A helical tyrosine, with two of the starting nanobody's aromatic rings resting against it, marked this site on the ACB domain of mouse acyl-CoA-binding domain-containing protein 5. All structures and effects described here were computed by a predictive model, not measured, and real binding may differ.

Target: YETRFEAAVKVIQSLPKNGSFQPTNEMMLKFYSFYKQATEGPCKLSRPGFWDPIGRYKWDAWSSLGDMTKEEAMIAYVEEMKKIIETMPM

Starting nanobody: QVQLVESGGGMVQPGGSLRLSCAASGFAFLYADMSWVRRAPGKGPEWVSTILFAELGISYADSVKGRFTISRDNAKNTLYLQMNSLKPEDTALYYCARIKDGGSRREFDHWGQGTQVTVSS

Folding the sequences together gives this model.
Amino acid sequence: YETRFEAAVKVIQSLPKNGSFQPTNEMMLKFYSFYKQATEGPCKLSRPGFWDPIGRYKWDAWSSLGDMTKEEAMIAYVEEMKKIIETMPM
Amino acid sequence: QVQLVESGGGMVQPGGSLRLSCAASGFAFLYADMSWVRRAPGKGPEWVSTILFAELGISYADSVKGRFTISRDNAKNTLYLQMNSLKPEDTALYYCARIKDGGSRREFDHWGQGTQVTVSS
């Protein structure tokens, strides 16, 4: 799980800025949530204040994964990456 | 271990341009919110610009709006600041900073050594 997860993180990070495929903000929040859950476990932070709406989106995405295990989150990250890669032109 | 290494500073005449770079390592740069902060001689730190992860939001201090452009290249783990129409008051040590997760906005948990920008005739 860990080796495949680490490879998937690198794939997502390496997507060309001007490439034919760019993940949406919603897709990026999903990857963020799985990444945080996989590396740090369930969210233990307090929800940010209303003056930080992007911080709230990030927190809500991570917190929504609940008790998902680190291993389950690693698998989920890899599976989401596979969906994205399957839709890439090339 | 988290590293932020700024480069691209130098001496330039008023009205000139510089492009600063910040090489990041030791963390998932893709998911980080990043800022440029500057310190002029004899002054405290002044926030310059912020870019959120995935470019979800970009903001600038009023003193640099329209002249500076923040950007990032996640594939290269690099943050940029394009500085145009430089003025003597832009003279400062420029730091790349990472915004602390879960804290107040513009609370930074790491920054580099800085790169000097000097604007003089």

Numbering runs sequentially along each chain, without an antibody scheme. In the binder's first loop, CDR1, Y31 lay against that tyrosine, target Y32, while D33 paired with target K58. CDR2 supplied mostly hydrophobic contacts, and CDR3 reached target K36 and D52. This design was the first lead, and each step was made from, and compared with, the current lead.

## Step 1

L30H, D101S and R105Y were predicted to weaken binding greatly. Binder L30 had rested on target I12, Q13 and M28, D101 had paired with target K36, and R105 had touched target D52. The variant could not be placed reliably, so a cost from added polarity at 30 or lost charge at 101 is only an inference.

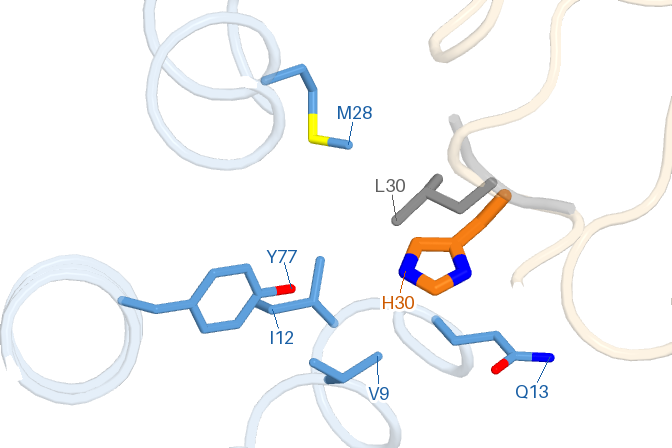
L30H near target I12, Q13 and M28, with the old side chain gray, the new one orange and target residues blue. Only one of the repeated predictions is pictured each time, with dashes for its possible hydrogen bonds; the text follows the consensus of the predictions, so the two can differ.

## Step 2

With F29Y, L30F and Y31W, predicted affinity fell. Binder W31 kept the aromatic packing but, lacking tyrosine's hydroxyl, lost the hydrogen bond to target Y77. Binder F30 lost target I12, and Y29 made no lasting contact. The backbone bond from binder A75 to target Q13 also disappeared, suggesting that the larger rings shifted the fit.

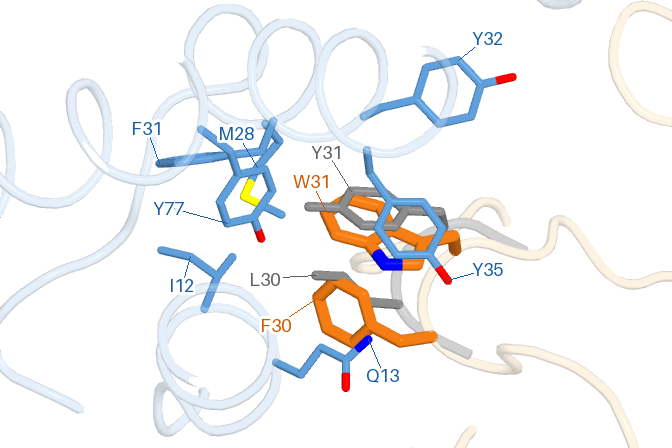
Y31W and L30F among target I12, M28, Y32, Y35 and Y77.

## Step 3

Y31V, F53M and E55D were expected to reduce affinity sharply. Binder Y31 had met target F31, Y32 and Y35, F53 had lain across target M28 and L29, and E55 had paired with target K17. No dependable complex emerged. Valine may be too short for the aromatic cluster, though its effect was not isolated.

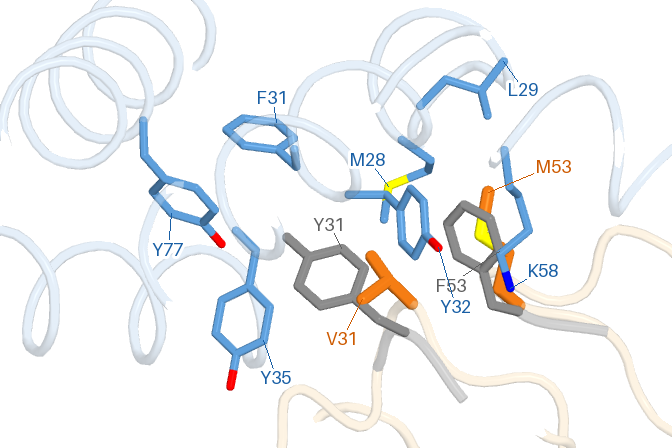
Y31V and F53M with target M28, L29, F31, Y32 and Y35.

## Step 4

L52Y alone was predicted to strengthen binding and entered the current lead. Both side chains at this CDR2 position rested on target I54, and binder Y31 gained packing against target Y77. A broad ring may cover the isoleucine better than leucine does.

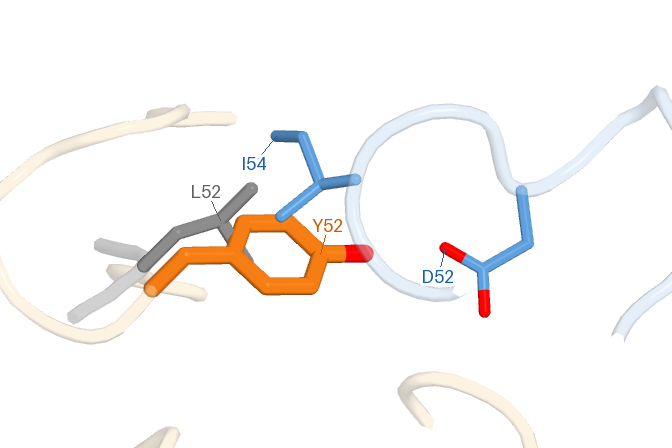
L52Y beside target D52 and I54.

## Step 5

After Y31R, F53N and G57E, predicted affinity fell steeply. Both replaced rings had lain against target Y32, while binder G57 had only grazed target I54. The new arrangement was uncertain, but charged and polar groups probably suited this largely hydrophobic surface poorly.

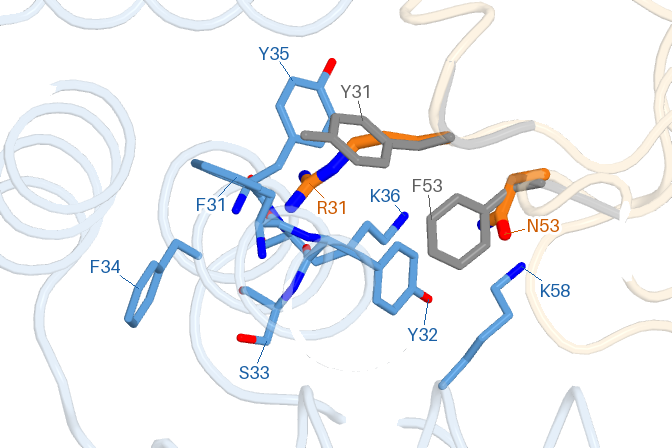
Y31R and F53N, laid onto the earlier pose, near target F31, Y32, Y35 and K58.

## Step 6

D33W by itself was expected to reduce affinity greatly. Aspartate had formed a salt bridge with target K58, whereas tryptophan lay against target I54, G55 and K58. Binder D101 picked up a bridge to that lysine, but binder L56 lost target I54. The added packing apparently could not replace a small, well-placed negative charge.

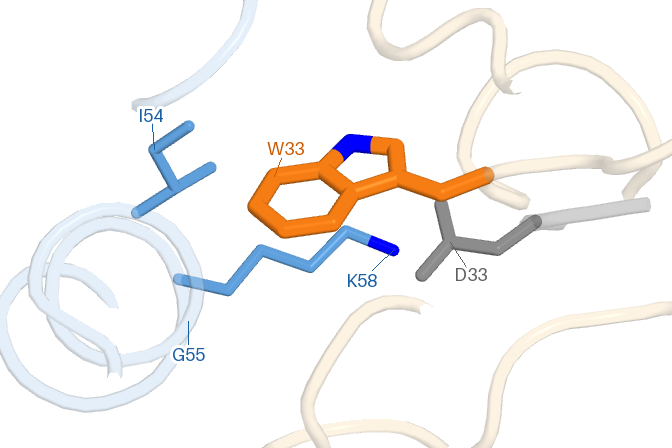
D33W with target I54, G55 and K58.

## Step 7

L30I, Y31F and Y52L were predicted to weaken binding. Binder I30 and L52 kept the same partners, and binder F31 retained the aromatic packing but could not hydrogen-bond to target Y77. New salt bridges from CDR3 did not compensate. Because Y52L undid an earlier gain, the missing hydroxyl at 31 cannot be singled out.

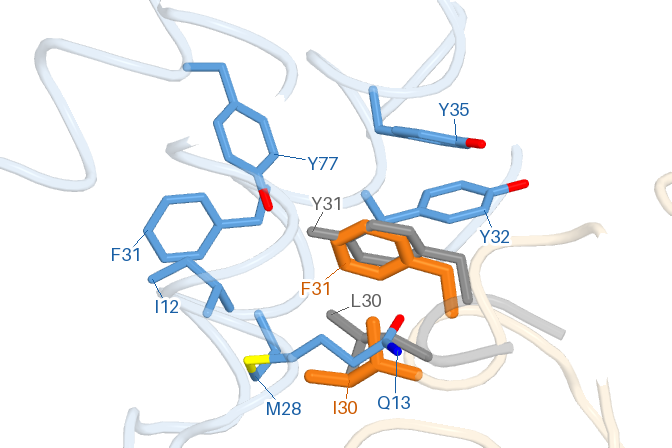
Y31F and L30I among target I12, M28, Y32, Y35 and Y77.

## Step 8

Y52L, I99V and G103S lowered predicted affinity. Binder position 52 still met target I54, 99 still had no stable partner, and 103 still brushed target D52. These contacts do not explain the result, although it agreed with a preference for tyrosine at 52.

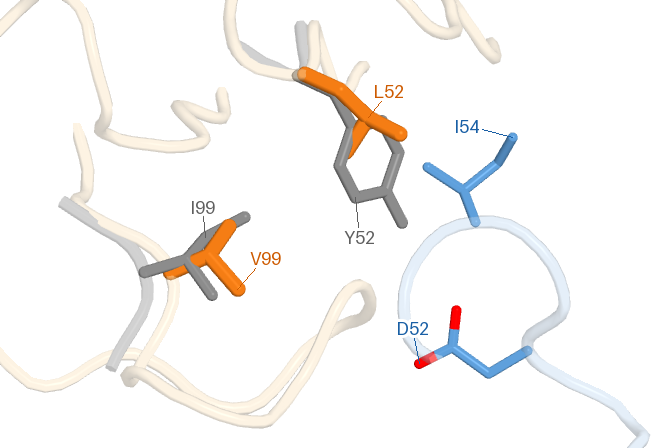
Y52L and I99V with target D52 and I54.

## Step 9

Together, F53M, A54G and D101E were expected to enhance affinity, and all were carried forward. Flexible M53 kept the phenylalanine's contacts with target M28, L29, Y32 and K58, while binder G54 gave up target M28. Binder E101 retained the bridge to target K36 and, one methylene longer, added packing and a hydrogen bond to target Y32, though it remained near the like-charged target E40.

Binder Y31 also gained target M28 and a backbone hydrogen bond to target K58. Glutamate's reach is a plausible explanation, but no substitution was tested separately.

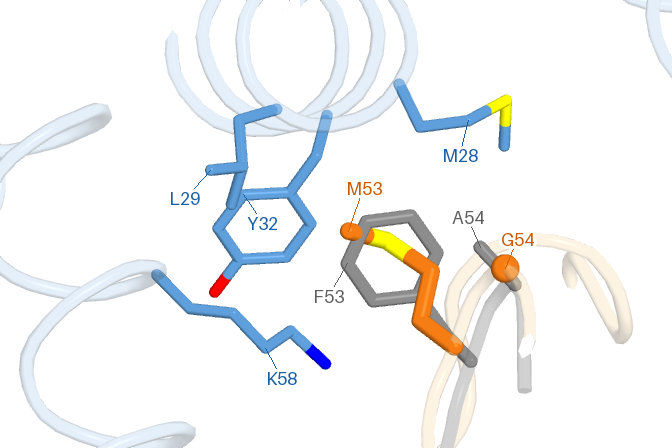
F53M and A54G near target M28, L29, Y32 and K58.

## Step 10

With Y52L alone, predicted affinity fell. Leucine still touched target I54, so the partner was unchanged. This clean reversal of step 4 suggested that how a side chain covers its partner matters, beyond simply reaching it.

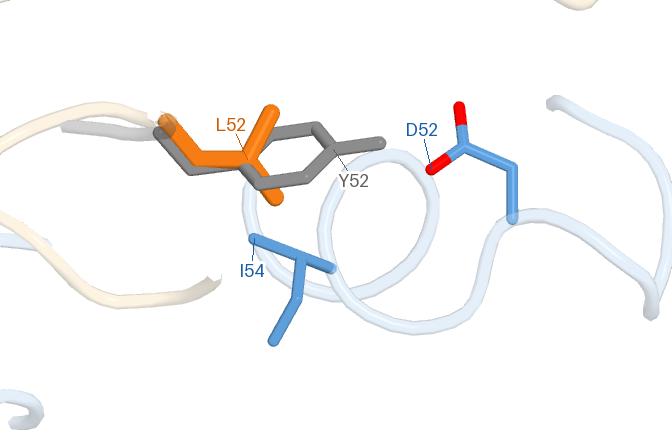
Y52L beside target D52 and I54.

## Step 11

A28W, F29W and E101V were predicted to weaken binding severely. Small binder A28 had fitted against target Y35, while F29 had no consistent partner. The model found no reliable placement. Tryptophans may have crowded CDR1, and valine could not reproduce glutamate's polar bonds to target Y32 and K36.

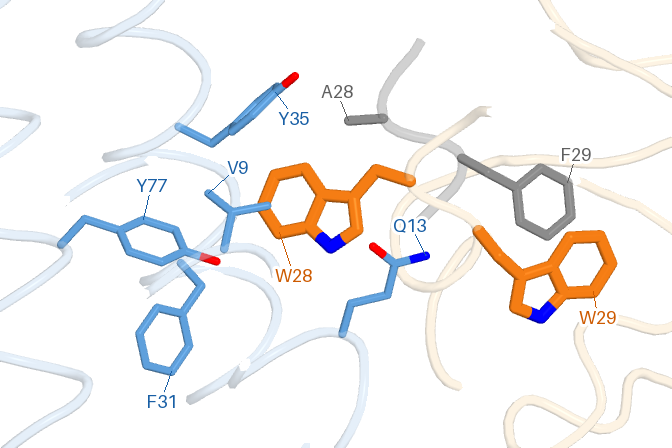
A28W and F29W near target V9, Q13, Y35 and Y77.

## Step 12

Y31K, G102R and R105N brought a large fall in predicted affinity. Binder G102 and R105 had only skimmed target L45 and W51, whereas Y31 had been surrounded by target aromatics. Exchanging that ring for a charge seems the likeliest cause, but there was no trustworthy complex to inspect.

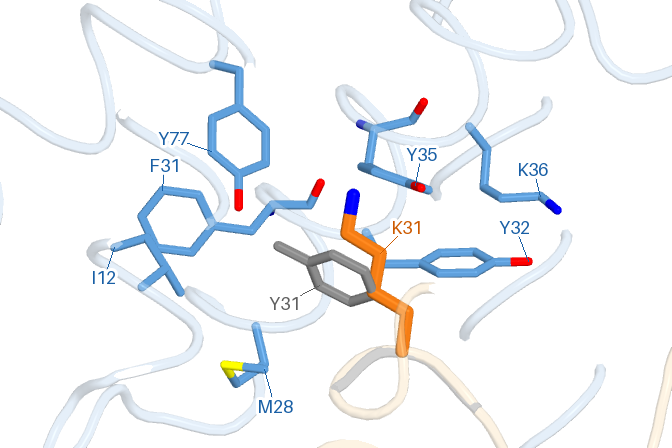
Y31K, laid onto the earlier pose, among target F31, Y32, Y35 and Y77.

## Step 13

F29Y, Y31F and M53Y were expected to reduce affinity substantially. Binder F31 lost the hydrogen bonds to target Y77 and K58, along with some packing. Binder Y53 bonded to the backbone of target M28 but left target L29 and K58, and binder Y29 stayed unengaged. The rigid ring at 53 may have compounded the losses at 31.

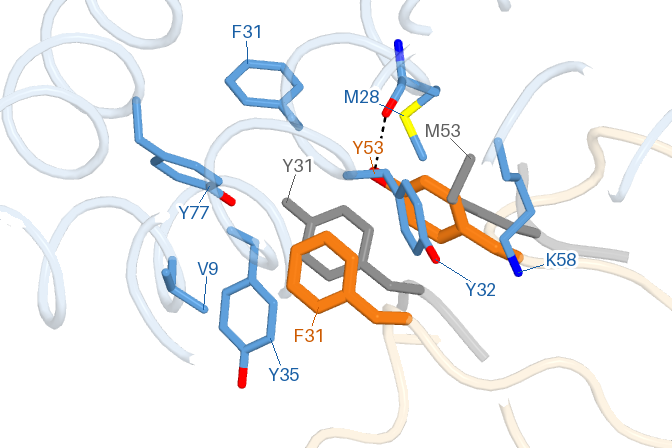
Y31F and M53Y with target M28, Y32, Y35, K58 and Y77.

## Step 14

Following Y52D, M53F and G54A, predicted affinity fell. Contacts at these positions were unchanged, but binder Y31 lost its packing with target M28, as did binder E101 with target Y32. Salt bridges gained elsewhere did not offset this. Placing a carboxylate against hydrophobic target I54 probably carried a cost too.

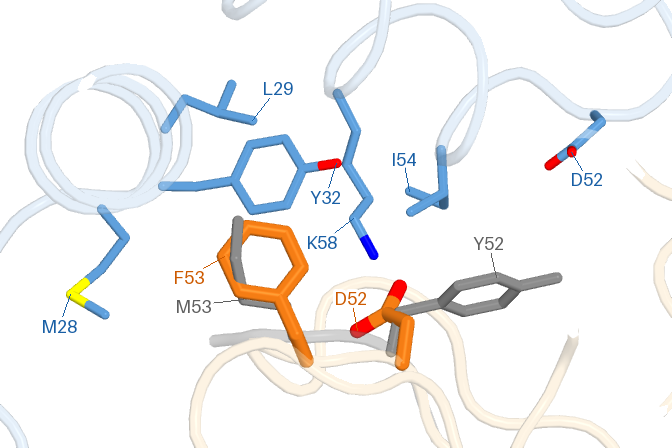
M53F and Y52D near target M28, Y32, I54 and K58.

## Step 15

The single substitution E101W was predicted to weaken binding. Glutamate had bonded to target Y32 and K36, while tryptophan merely brushed target L45 and K58. Those polar bonds apparently outweighed any relief from removing a negative charge near target E40.

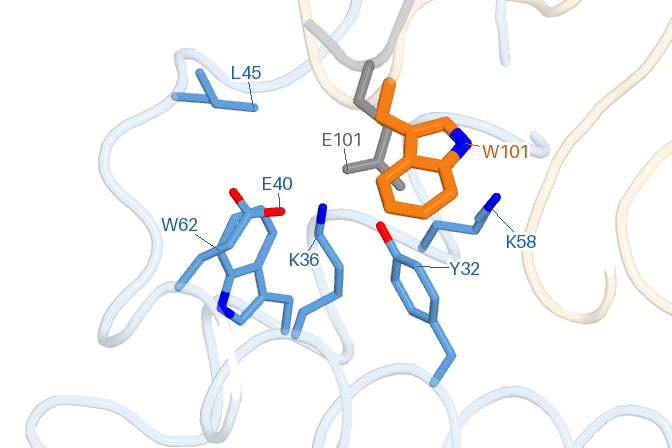
E101W with target Y32, K36, E40, L45 and K58.

## Step 16

With E55G, G102Y and R105V, predicted affinity rose, and this variant became the current lead. Where glycine had scarcely reached target L45, binder Y102 nestled against target L45, P48, W59 and W62. It also hydrogen-bonded to target Y32 and the backbone of target W59.

Binder G55 and V105 made only glancing contacts, and binder Y31 and M53 shed some of theirs. The new tyrosine, offering both a ring and a polar tip, was the likeliest contributor, although it was not isolated.

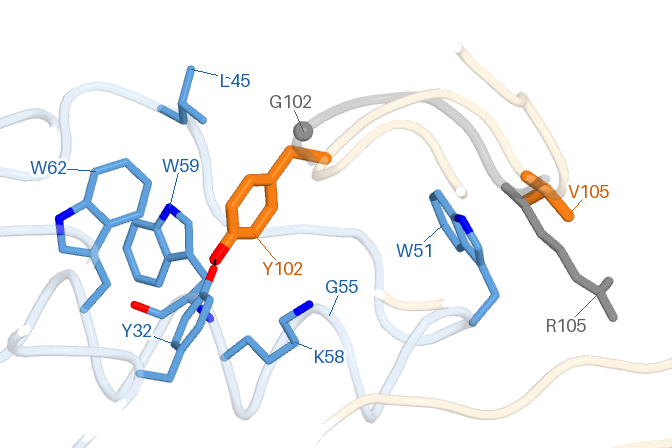
G102Y and R105V among target Y32, L45, W51, W59 and W62.

## Step 17

Y31R, D33I and L56D were expected to reduce affinity drastically. They removed the ring beside target Y77, the charge paired with target K58, and the leucine resting on target N25, L29 and I54. No convincing pose remained, and any of these chemical mismatches could have contributed.

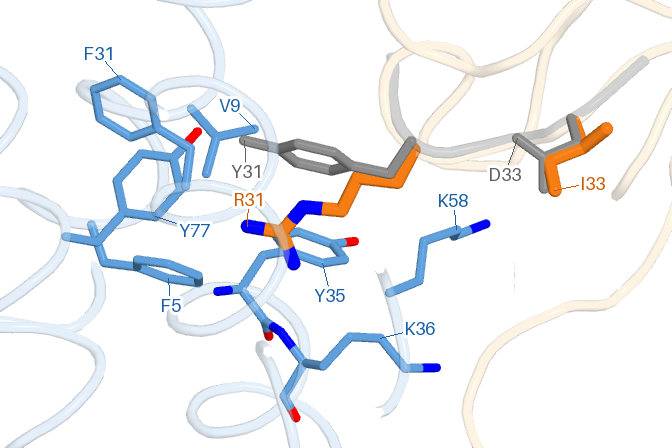
Y31R and D33I, laid onto the earlier pose, near target F31, Y35, K58 and Y77.

## Step 18

L30M, G54R and L56Y sent predicted affinity sharply down. Binder M30 traded target M28 for V9, R54 hydrogen-bonded to target Q22, and Y56 bonded to the backbone of target N25. Meanwhile, binder Y31 lost packing with target Y77, and binder Y102 lost its bond to target W59. New contacts at the edge may have pulled central residues out of position.

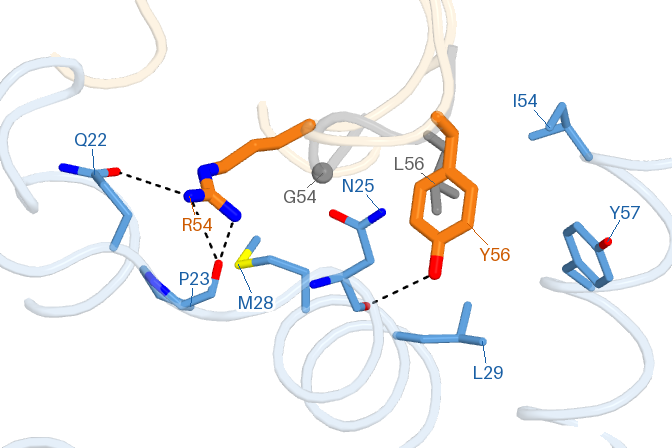
L56Y and G54R with target Q22, P23, N25, I54 and Y57.

## Step 19

L30R, L56I and Y102L were predicted to weaken binding greatly. Binder L102 kept some hydrophobic packing but lost target P48 and the tyrosine's hydrogen bonds. Binder I56 lost target L29, and R30 bonded to the target backbone while bringing charge beside target I12 and M28. Both that charge and the missing ring may have mattered.

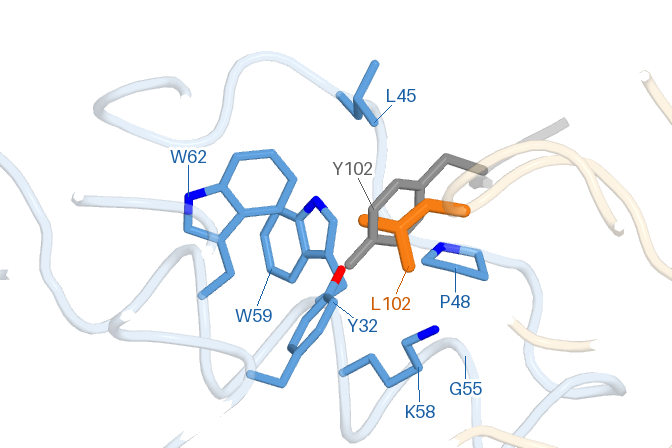
Y102L among target Y32, L45, P48, W59 and W62.

## What the predictions favored

The best design came from step 16 and was expected to bind far more strongly than the starting nanobody. It carried L52Y, F53M, A54G, E55G, D101E, G102Y and R105V.

Final nanobody: QVQLVESGGGMVQPGGSLRLSCAASGFAFLYADMSWVRRAPGKGPEWVSTIYMGGLGISYADSVKGRFTISRDNAKNTLYLQMNSLKPEDTALYYCARIKEYGSVREFDHWGQGTQVTVSS

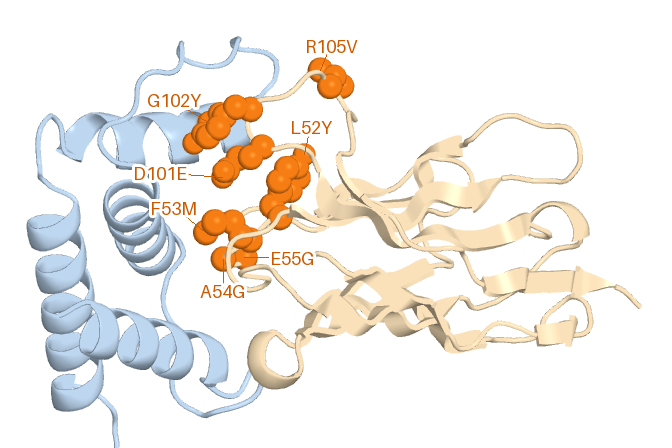
The whole final complex, with the target pale blue, the binder pale orange and side chains that differ from the start as orange spheres.

The predictions favored binder tyrosines at 31, within the aromatic cluster and bonded to target Y77; at 52, over target I54; and at 102, beside target W59 and W62. They also favored acidic binder residues, D33 and E101, facing the target lysines K58 and K36. Around these, binder L30, M53 and L56 supplied moderately sized hydrophobic side chains, A28 fitted against target Y35, and framework A75 and N77 hydrogen-bonded to target Q13.

Single substitutions supported the preferences at binder positions 33, 52 and 101, while the others rested on combined changes and modelled contacts. The predictions argued against replacing Y31, exchanging either acid for tryptophan, putting charge on the hydrophobic patches, or crowding positions 28 to 30 with larger rings.